# Interface substitutions in a minibinder against peptidyl-prolyl cis-trans isomerase C

The target is peptidyl-prolyl cis-trans isomerase C.

Target sequence: MAKGKSKTGKVRASHILVEKHSQALDLIRRVQEGEDFGALAREHSSCSSAKKGGDLGYFSRGQMVKEFERAAYDLSVGAITTNPVKTQFGYHIIKRTG

Starting minibinder sequence: GEEDDPDWRFYMRLIRMAERLHEEGPDDPEKRERIISIARFALFFAVHHGRFRRIMRKMIEVFGEFADENPSVAEGLRKVREMLQ

All structures and binding effects described here come from computation, and none has been measured.

## Contacts around the target's Cys47 and Ser48

The first candidate carries Phe10Asp in the binder's first helix, where the phenylalanine rests against the target's Cys47 and Ser48. The substitution is predicted to be strongly deleterious. No reliable bound structure emerges, but exchanging a broad ring for a short carboxylate probably removes packing and puts a charge where it is costly to bury.

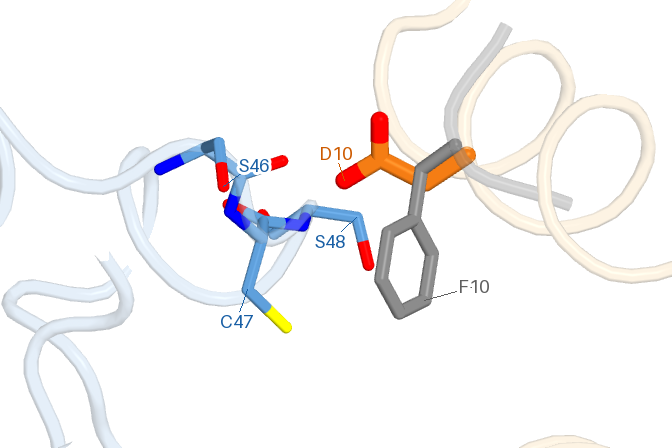
Phe10Asp, with the old side chain in gray, the new one in orange and the target's Ser46, Cys47 and Ser48 in blue. Only one of the repeated predictions is pictured each time, with dashes for its possible hydrogen bonds; the discussion ignores those that don't recur across predictions.

In the binder's second helix, Phe45Arg replaces a ring that lies against the target's Cys47 and Leu56. Predicted binding is much weaker than for the starting design. The candidate cannot be placed with confidence; a likely explanation is that this largely nonpolar patch cannot compensate arginine for the water it must shed.

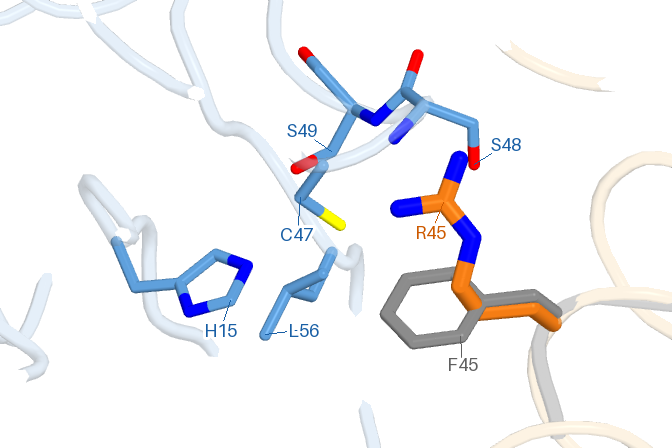
Phe45Arg, superimposed on the earlier design's pose, with the target's Cys47, Ser48, Ser49 and Leu56.

Asp7Gln changes a first-helix residue of the binder that touches the target's Ser48. The result is a predicted loss, so the starting design stands. The glutamine's contacts are uncertain, but removing the negative charge may forfeit an attraction to the target's nearby Lys51.

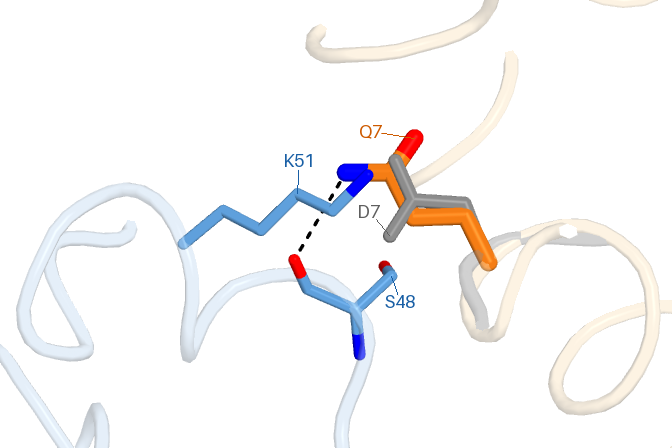
Asp7Gln beside the target's Ser48 and Lys51.

## The target's Gln88 loop and Cys47 patch

The binder's Arg34, in the second helix, makes a backbone hydrogen bond to the target's Gln88, and the next candidate carries Arg34Asn. It is predicted to bind more weakly than the starting design, with no dependable model of the complex. A backbone bond requires no particular side chain, so the cause may be indirect, such as asparagine's lower tendency to form a helix.

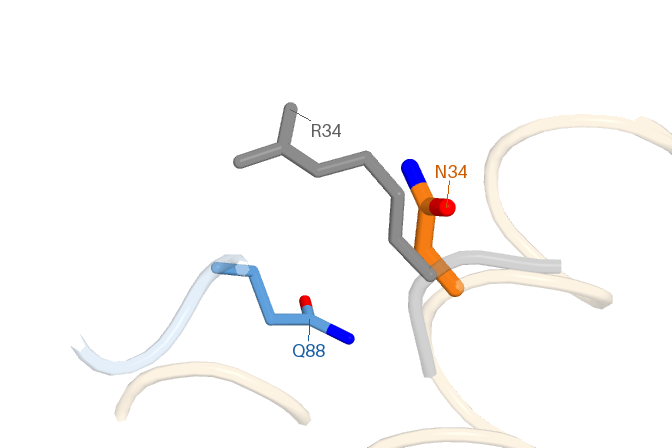
Arg34Asn next to the target's Gln88.

Phe10Thr puts a small, uncharged side chain in place of the binder ring that covers the target's Cys47 and Ser48. A large predicted loss follows, and the bound arrangement is again unresolved. Since threonine is neutral, charge alone is unlikely to explain the aspartate result; the missing ring is common to both.

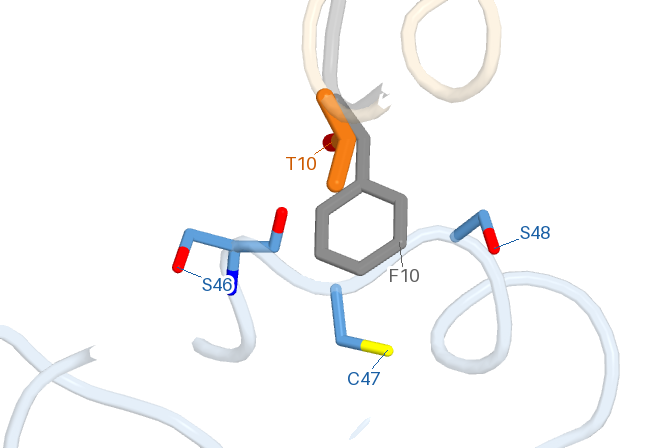
Phe10Thr, overlaid on the earlier design's pose, with the target's Ser46, Cys47 and Ser48.

Ile38Trp enlarges a residue of the binder's second helix that sits against the target's Gln88 and Phe89. This is predicted to weaken binding greatly, leaving the starting sequence as the best design so far. There is no trustworthy structure to inspect, but the indole may be too bulky for the space between the helix and the target loop.

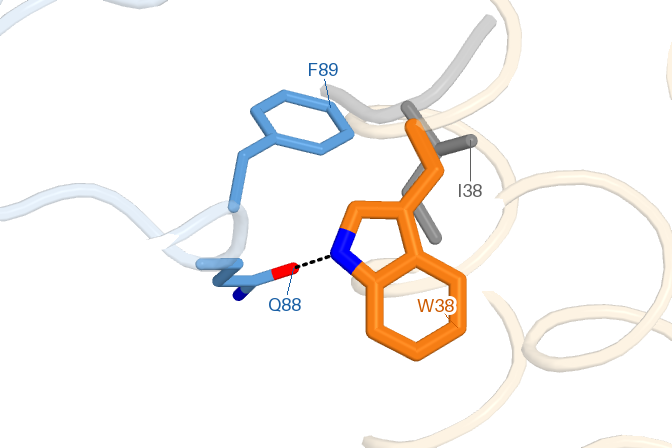
Ile38Trp with the target's Gln88 and Phe89.

## The second helix along the target's Leu56 to Lys66

Arg40Lys alters a binder residue that hydrogen-bonds to the backbone of the target's Gly62 and Met64, while lying near the target's similarly charged Lys66. The substitution is predicted to be beneficial and is carried forward. In this model, lysine keeps the bond to Met64, gives up the one to Gly62 and no longer comes close to Lys66. The binder's Phe44 also loses contact with the target's Gln63. Lysine may therefore offer a charged donor to the target backbone at a lower cost in repulsion.

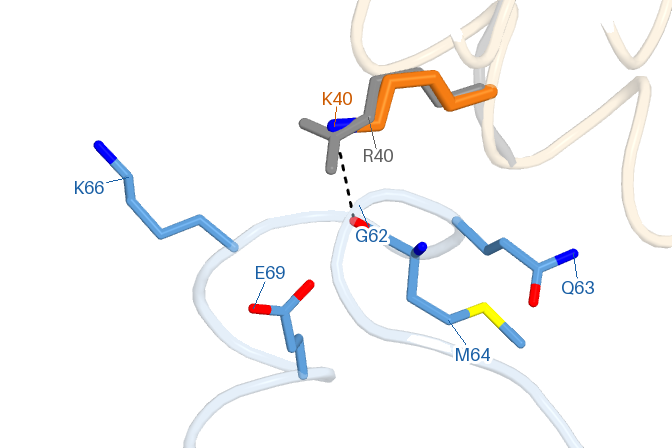
Arg40Lys among the target's Gly62, Gln63, Met64 and Lys66.

In this new background, the binder's Phe44 lies on the target's Leu56, Phe59 and Met64, and Phe44Leu makes it smaller and aliphatic. Predicted binding is weaker, so phenylalanine stays. Leucine still reaches Phe59 and Met64 but not Leu56, and the binder's Met17 loses the target's Gln88. New contacts appear from the binder's Lys40 to the target's Gln63, and from the binder's His48 to the target's Asp55 and Leu56. These apparently do not make up for a ring that spans the hydrophobic patch.

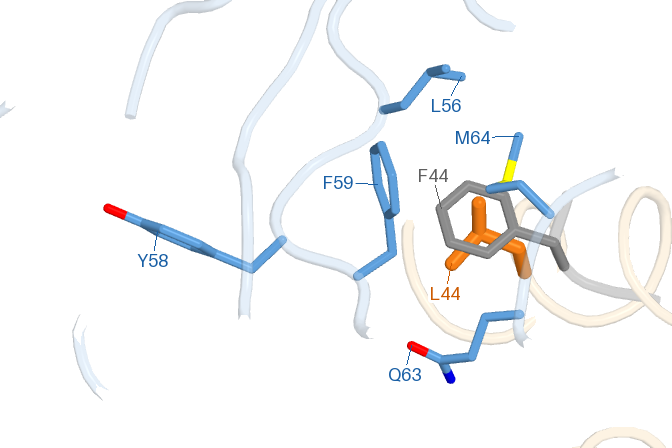
Phe44Leu facing the target's Leu56, Tyr58, Phe59 and Met64.

Ser37Glu lengthens a binder side chain that only grazes the target's Val65, Gln88 and Phe89. The candidate is predicted to bind more tightly and becomes the best design so far, with Lys40 retained. Glutamate lies against Val65 and hydrogen-bonds to the backbone of the target's Lys66, while the binder's Phe41 also gains contact with Val65. The benefit plausibly comes from reach, with the methylene groups supplying packing and the carboxylate meeting a backbone amide too distant for serine.

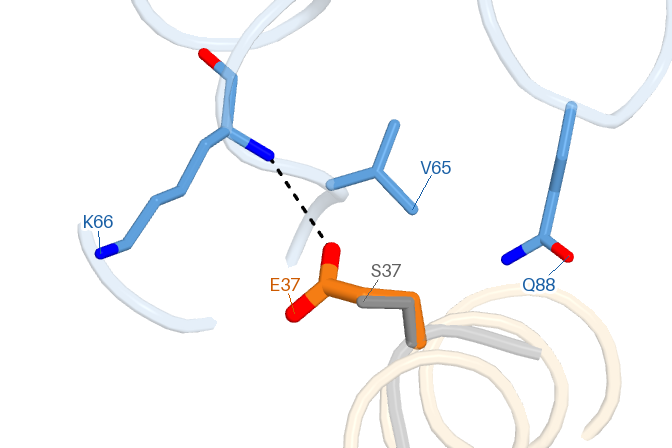
Ser37Glu with the target's Val65, Lys66 and Gln88.

## Loop contacts at the target's Gln88, Cys47 and Met64

Arg34Asn is now made in the binder carrying Glu37 and Lys40, where the arginine still forms its backbone hydrogen bond to the target's Gln88. Here the predicted loss is large, and arginine is kept. Asparagine preserves that bond, and the binder's Arg13 even gains one to the backbone of the target's Phe89. The contacts thus leave the result unexplained, although a less stable helix would fit the losses in both backgrounds.

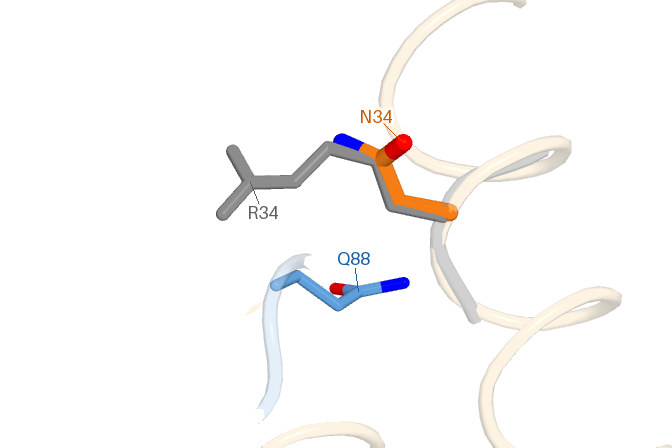
Arg34Asn and the target's Gln88.

With Phe10Val, a small hydrophobic residue replaces the binder's ring on the target's Cys47 and Ser48. The candidate is predicted to bind far more weakly than the best design so far and is set aside. Its position on the target is uncertain. Taken with aspartate and threonine, valine suggests that the site needs the size or flat shape of phenylalanine, although all three replacements are also less suited to a helix.

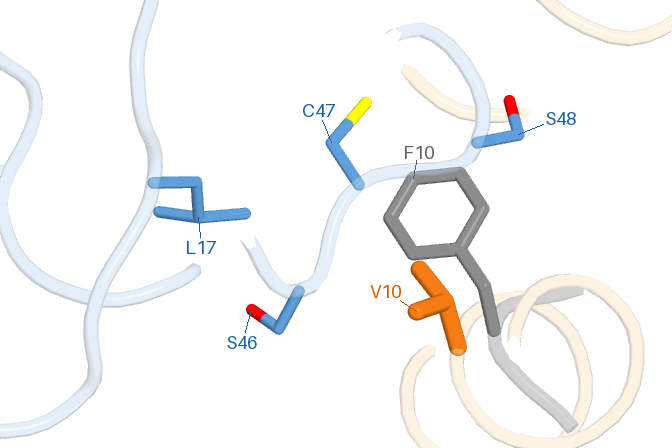
Phe10Val near the target's Leu17, Ser46, Cys47 and Ser48.

Lys40Gln neutralizes the binder's lysine, which in the current model touches the target's Gln63 and hydrogen-bonds to the backbone of its Met64. The substitution is predicted to be deleterious, and lysine remains. Glutamine bonds to the backbone of the target's Gly62 instead. The binder's Glu37 trades its bond to the target's Lys66 backbone for one to Gln88, and the binder's Phe41 loses the target's Met64 and Val65. Removing positive charge is evidently not sufficient; the bond to Met64 may help hold the neighbouring contacts in place.

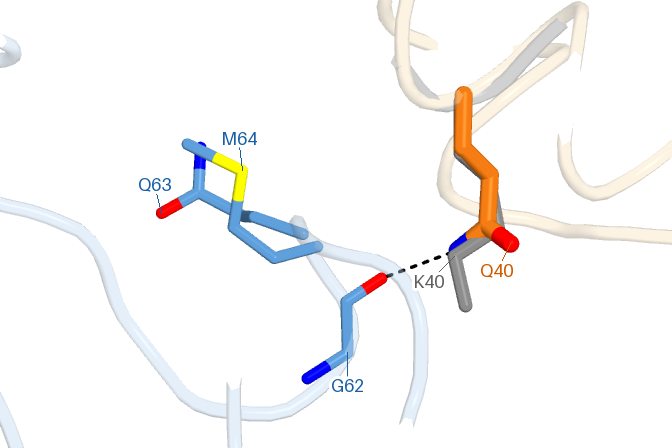
Lys40Gln alongside the target's Gly62, Gln63 and Met64.

## Around the target's Leu56

His48Lys changes a residue near the end of the binder's second helix that has only marginal contact with the target's Lys52. It is predicted to strengthen binding and joins Glu37 and Lys40 in the best design so far. The lysine merely brushes the target's Leu56 and Tyr58, so direct contacts do not account for the gain. Better helix formation or a longer-range attraction to the target's Asp55 is possible.

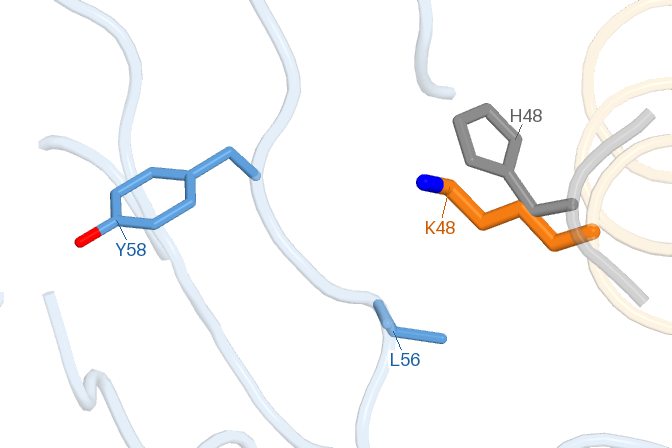
His48Lys near the target's Leu56 and Tyr58.

Phe45Leu trims the binder side chain that meets the target's Cys47 and Leu56. The outcome is a predicted gain, and the substitution is retained. Leucine keeps only the Cys47 contact, but its neighbours adjust. The binder's Phe10 gains the target's Leu17 and Ser46, and the binder's Phe41 gains the target's His15 while losing Val65 and His92. A smaller residue that remains nonpolar, unlike the earlier arginine, may let these two rings settle more favorably.

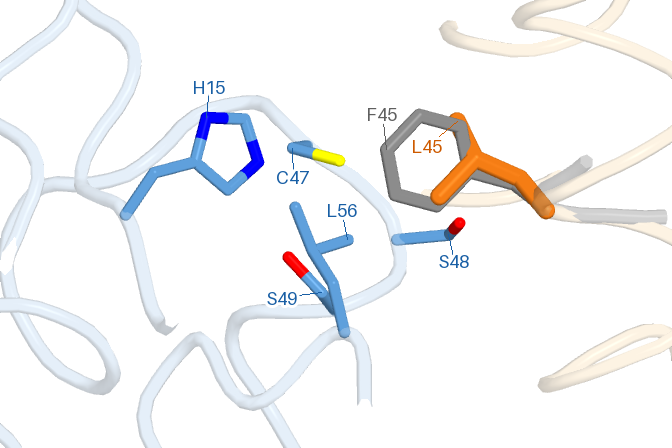
Phe45Leu with the target's His15, Cys47, Ser48 and Leu56.

## Between the target's Val65 and Phe89

The binder's Glu37 rests on the target's Val65 and bonds to its Lys66 backbone, close to the like charge of its Glu67. Glu37Ile makes this position nonpolar. Predicted binding is much weaker, so glutamate stays. Isoleucine touches the target's Val65 and Phe89, but its side chain cannot hydrogen-bond. The binder's Lys40 also loses the target's Gln63 and Met64, and the binder's Phe41 loses the target's His15. The hydrogen bonds to this stretch of backbone appear to matter more than added hydrophobic contact or relief from repulsion.

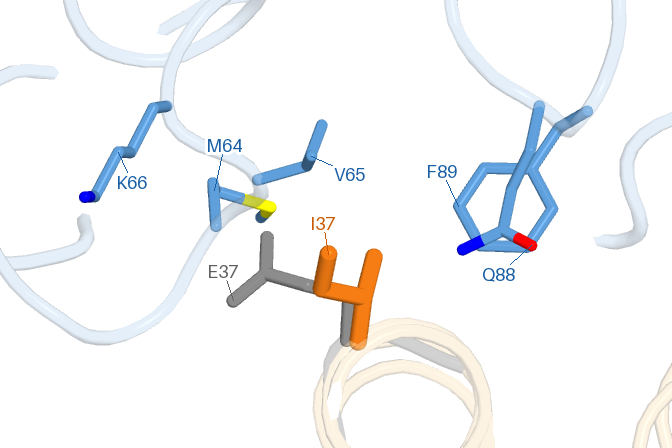
Glu37Ile among the target's Met64, Val65, Lys66 and Phe89.

Ile38Thr introduces a hydroxyl group where the binder's isoleucine meets the target's Gln88 and Phe89. The substitution is predicted to be neutral and is not adopted. Threonine stays against Phe89 and forms a hydrogen bond to Gln88, which may offset the lost packing. Unlike tryptophan, it also preserves a compact, branched shape.

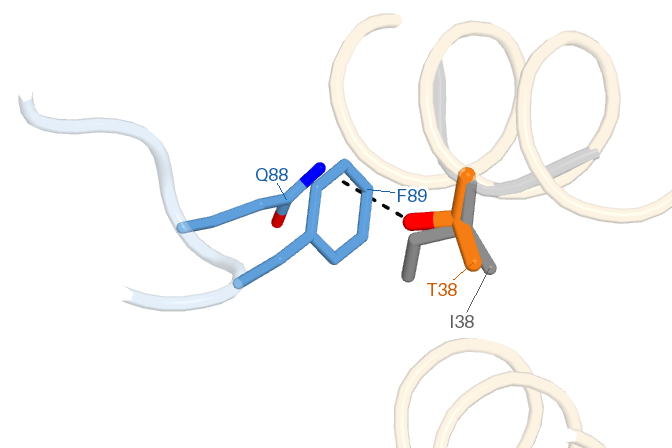
Ile38Thr beside the target's Gln88 and Phe89.

## The interface as a whole

The best design overall combines Ser37Glu, Arg40Lys, Phe45Leu and His48Lys. It is predicted to bind much more tightly than the starting design, and its interface is modelled with confidence.

Final sequence: GEEDDPDWRFYMRLIRMAERLHEEGPDDPEKRERIIEIAKFALFLAVKHGRFRRIMRKMIEVFGEFADENPSVAEGLRKVREMLQ

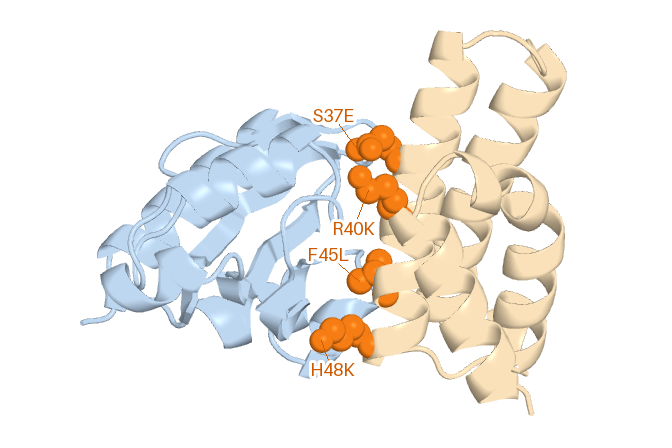
The whole final complex, with the target in pale blue, the binder in pale orange and the side chains that differ from the start as orange spheres.

The predictions favor a hydrophobic binder face with side chains sized to each site. Phenylalanine is preferred at binder position 10, against the target's Leu17, Ser46 and Cys47, and at position 44, across the target's Leu56, Phe59 and Met64. Binder position 45 does better with leucine, so the same substitution has opposite predicted effects at adjacent positions. Binder position 38 accepts a compact isoleucine or threonine against the target's Phe89. The binder's Leu14, Met17 and Phe41 also surround that ring, although no candidate tests them.

Around this face, the predictions favor polar side chains that reach the target's backbone: glutamate at binder position 37 for the target's Lys66, and lysine at position 40 for the target's Met64 and, in the final model, Gly62. They also favor keeping the binder's Asp7, which forms a salt bridge with the target's Lys51 in that model. The binder's Arg34 and Lys48 are preferred for less evident reasons.

On the same computed evidence, a binder should above all avoid small residues at position 10, asparagine at 34, isoleucine at 37, tryptophan at 38 and arginine at 45. Glutamine at 7 or 40 and leucine at 44 carry smaller but clear predicted costs.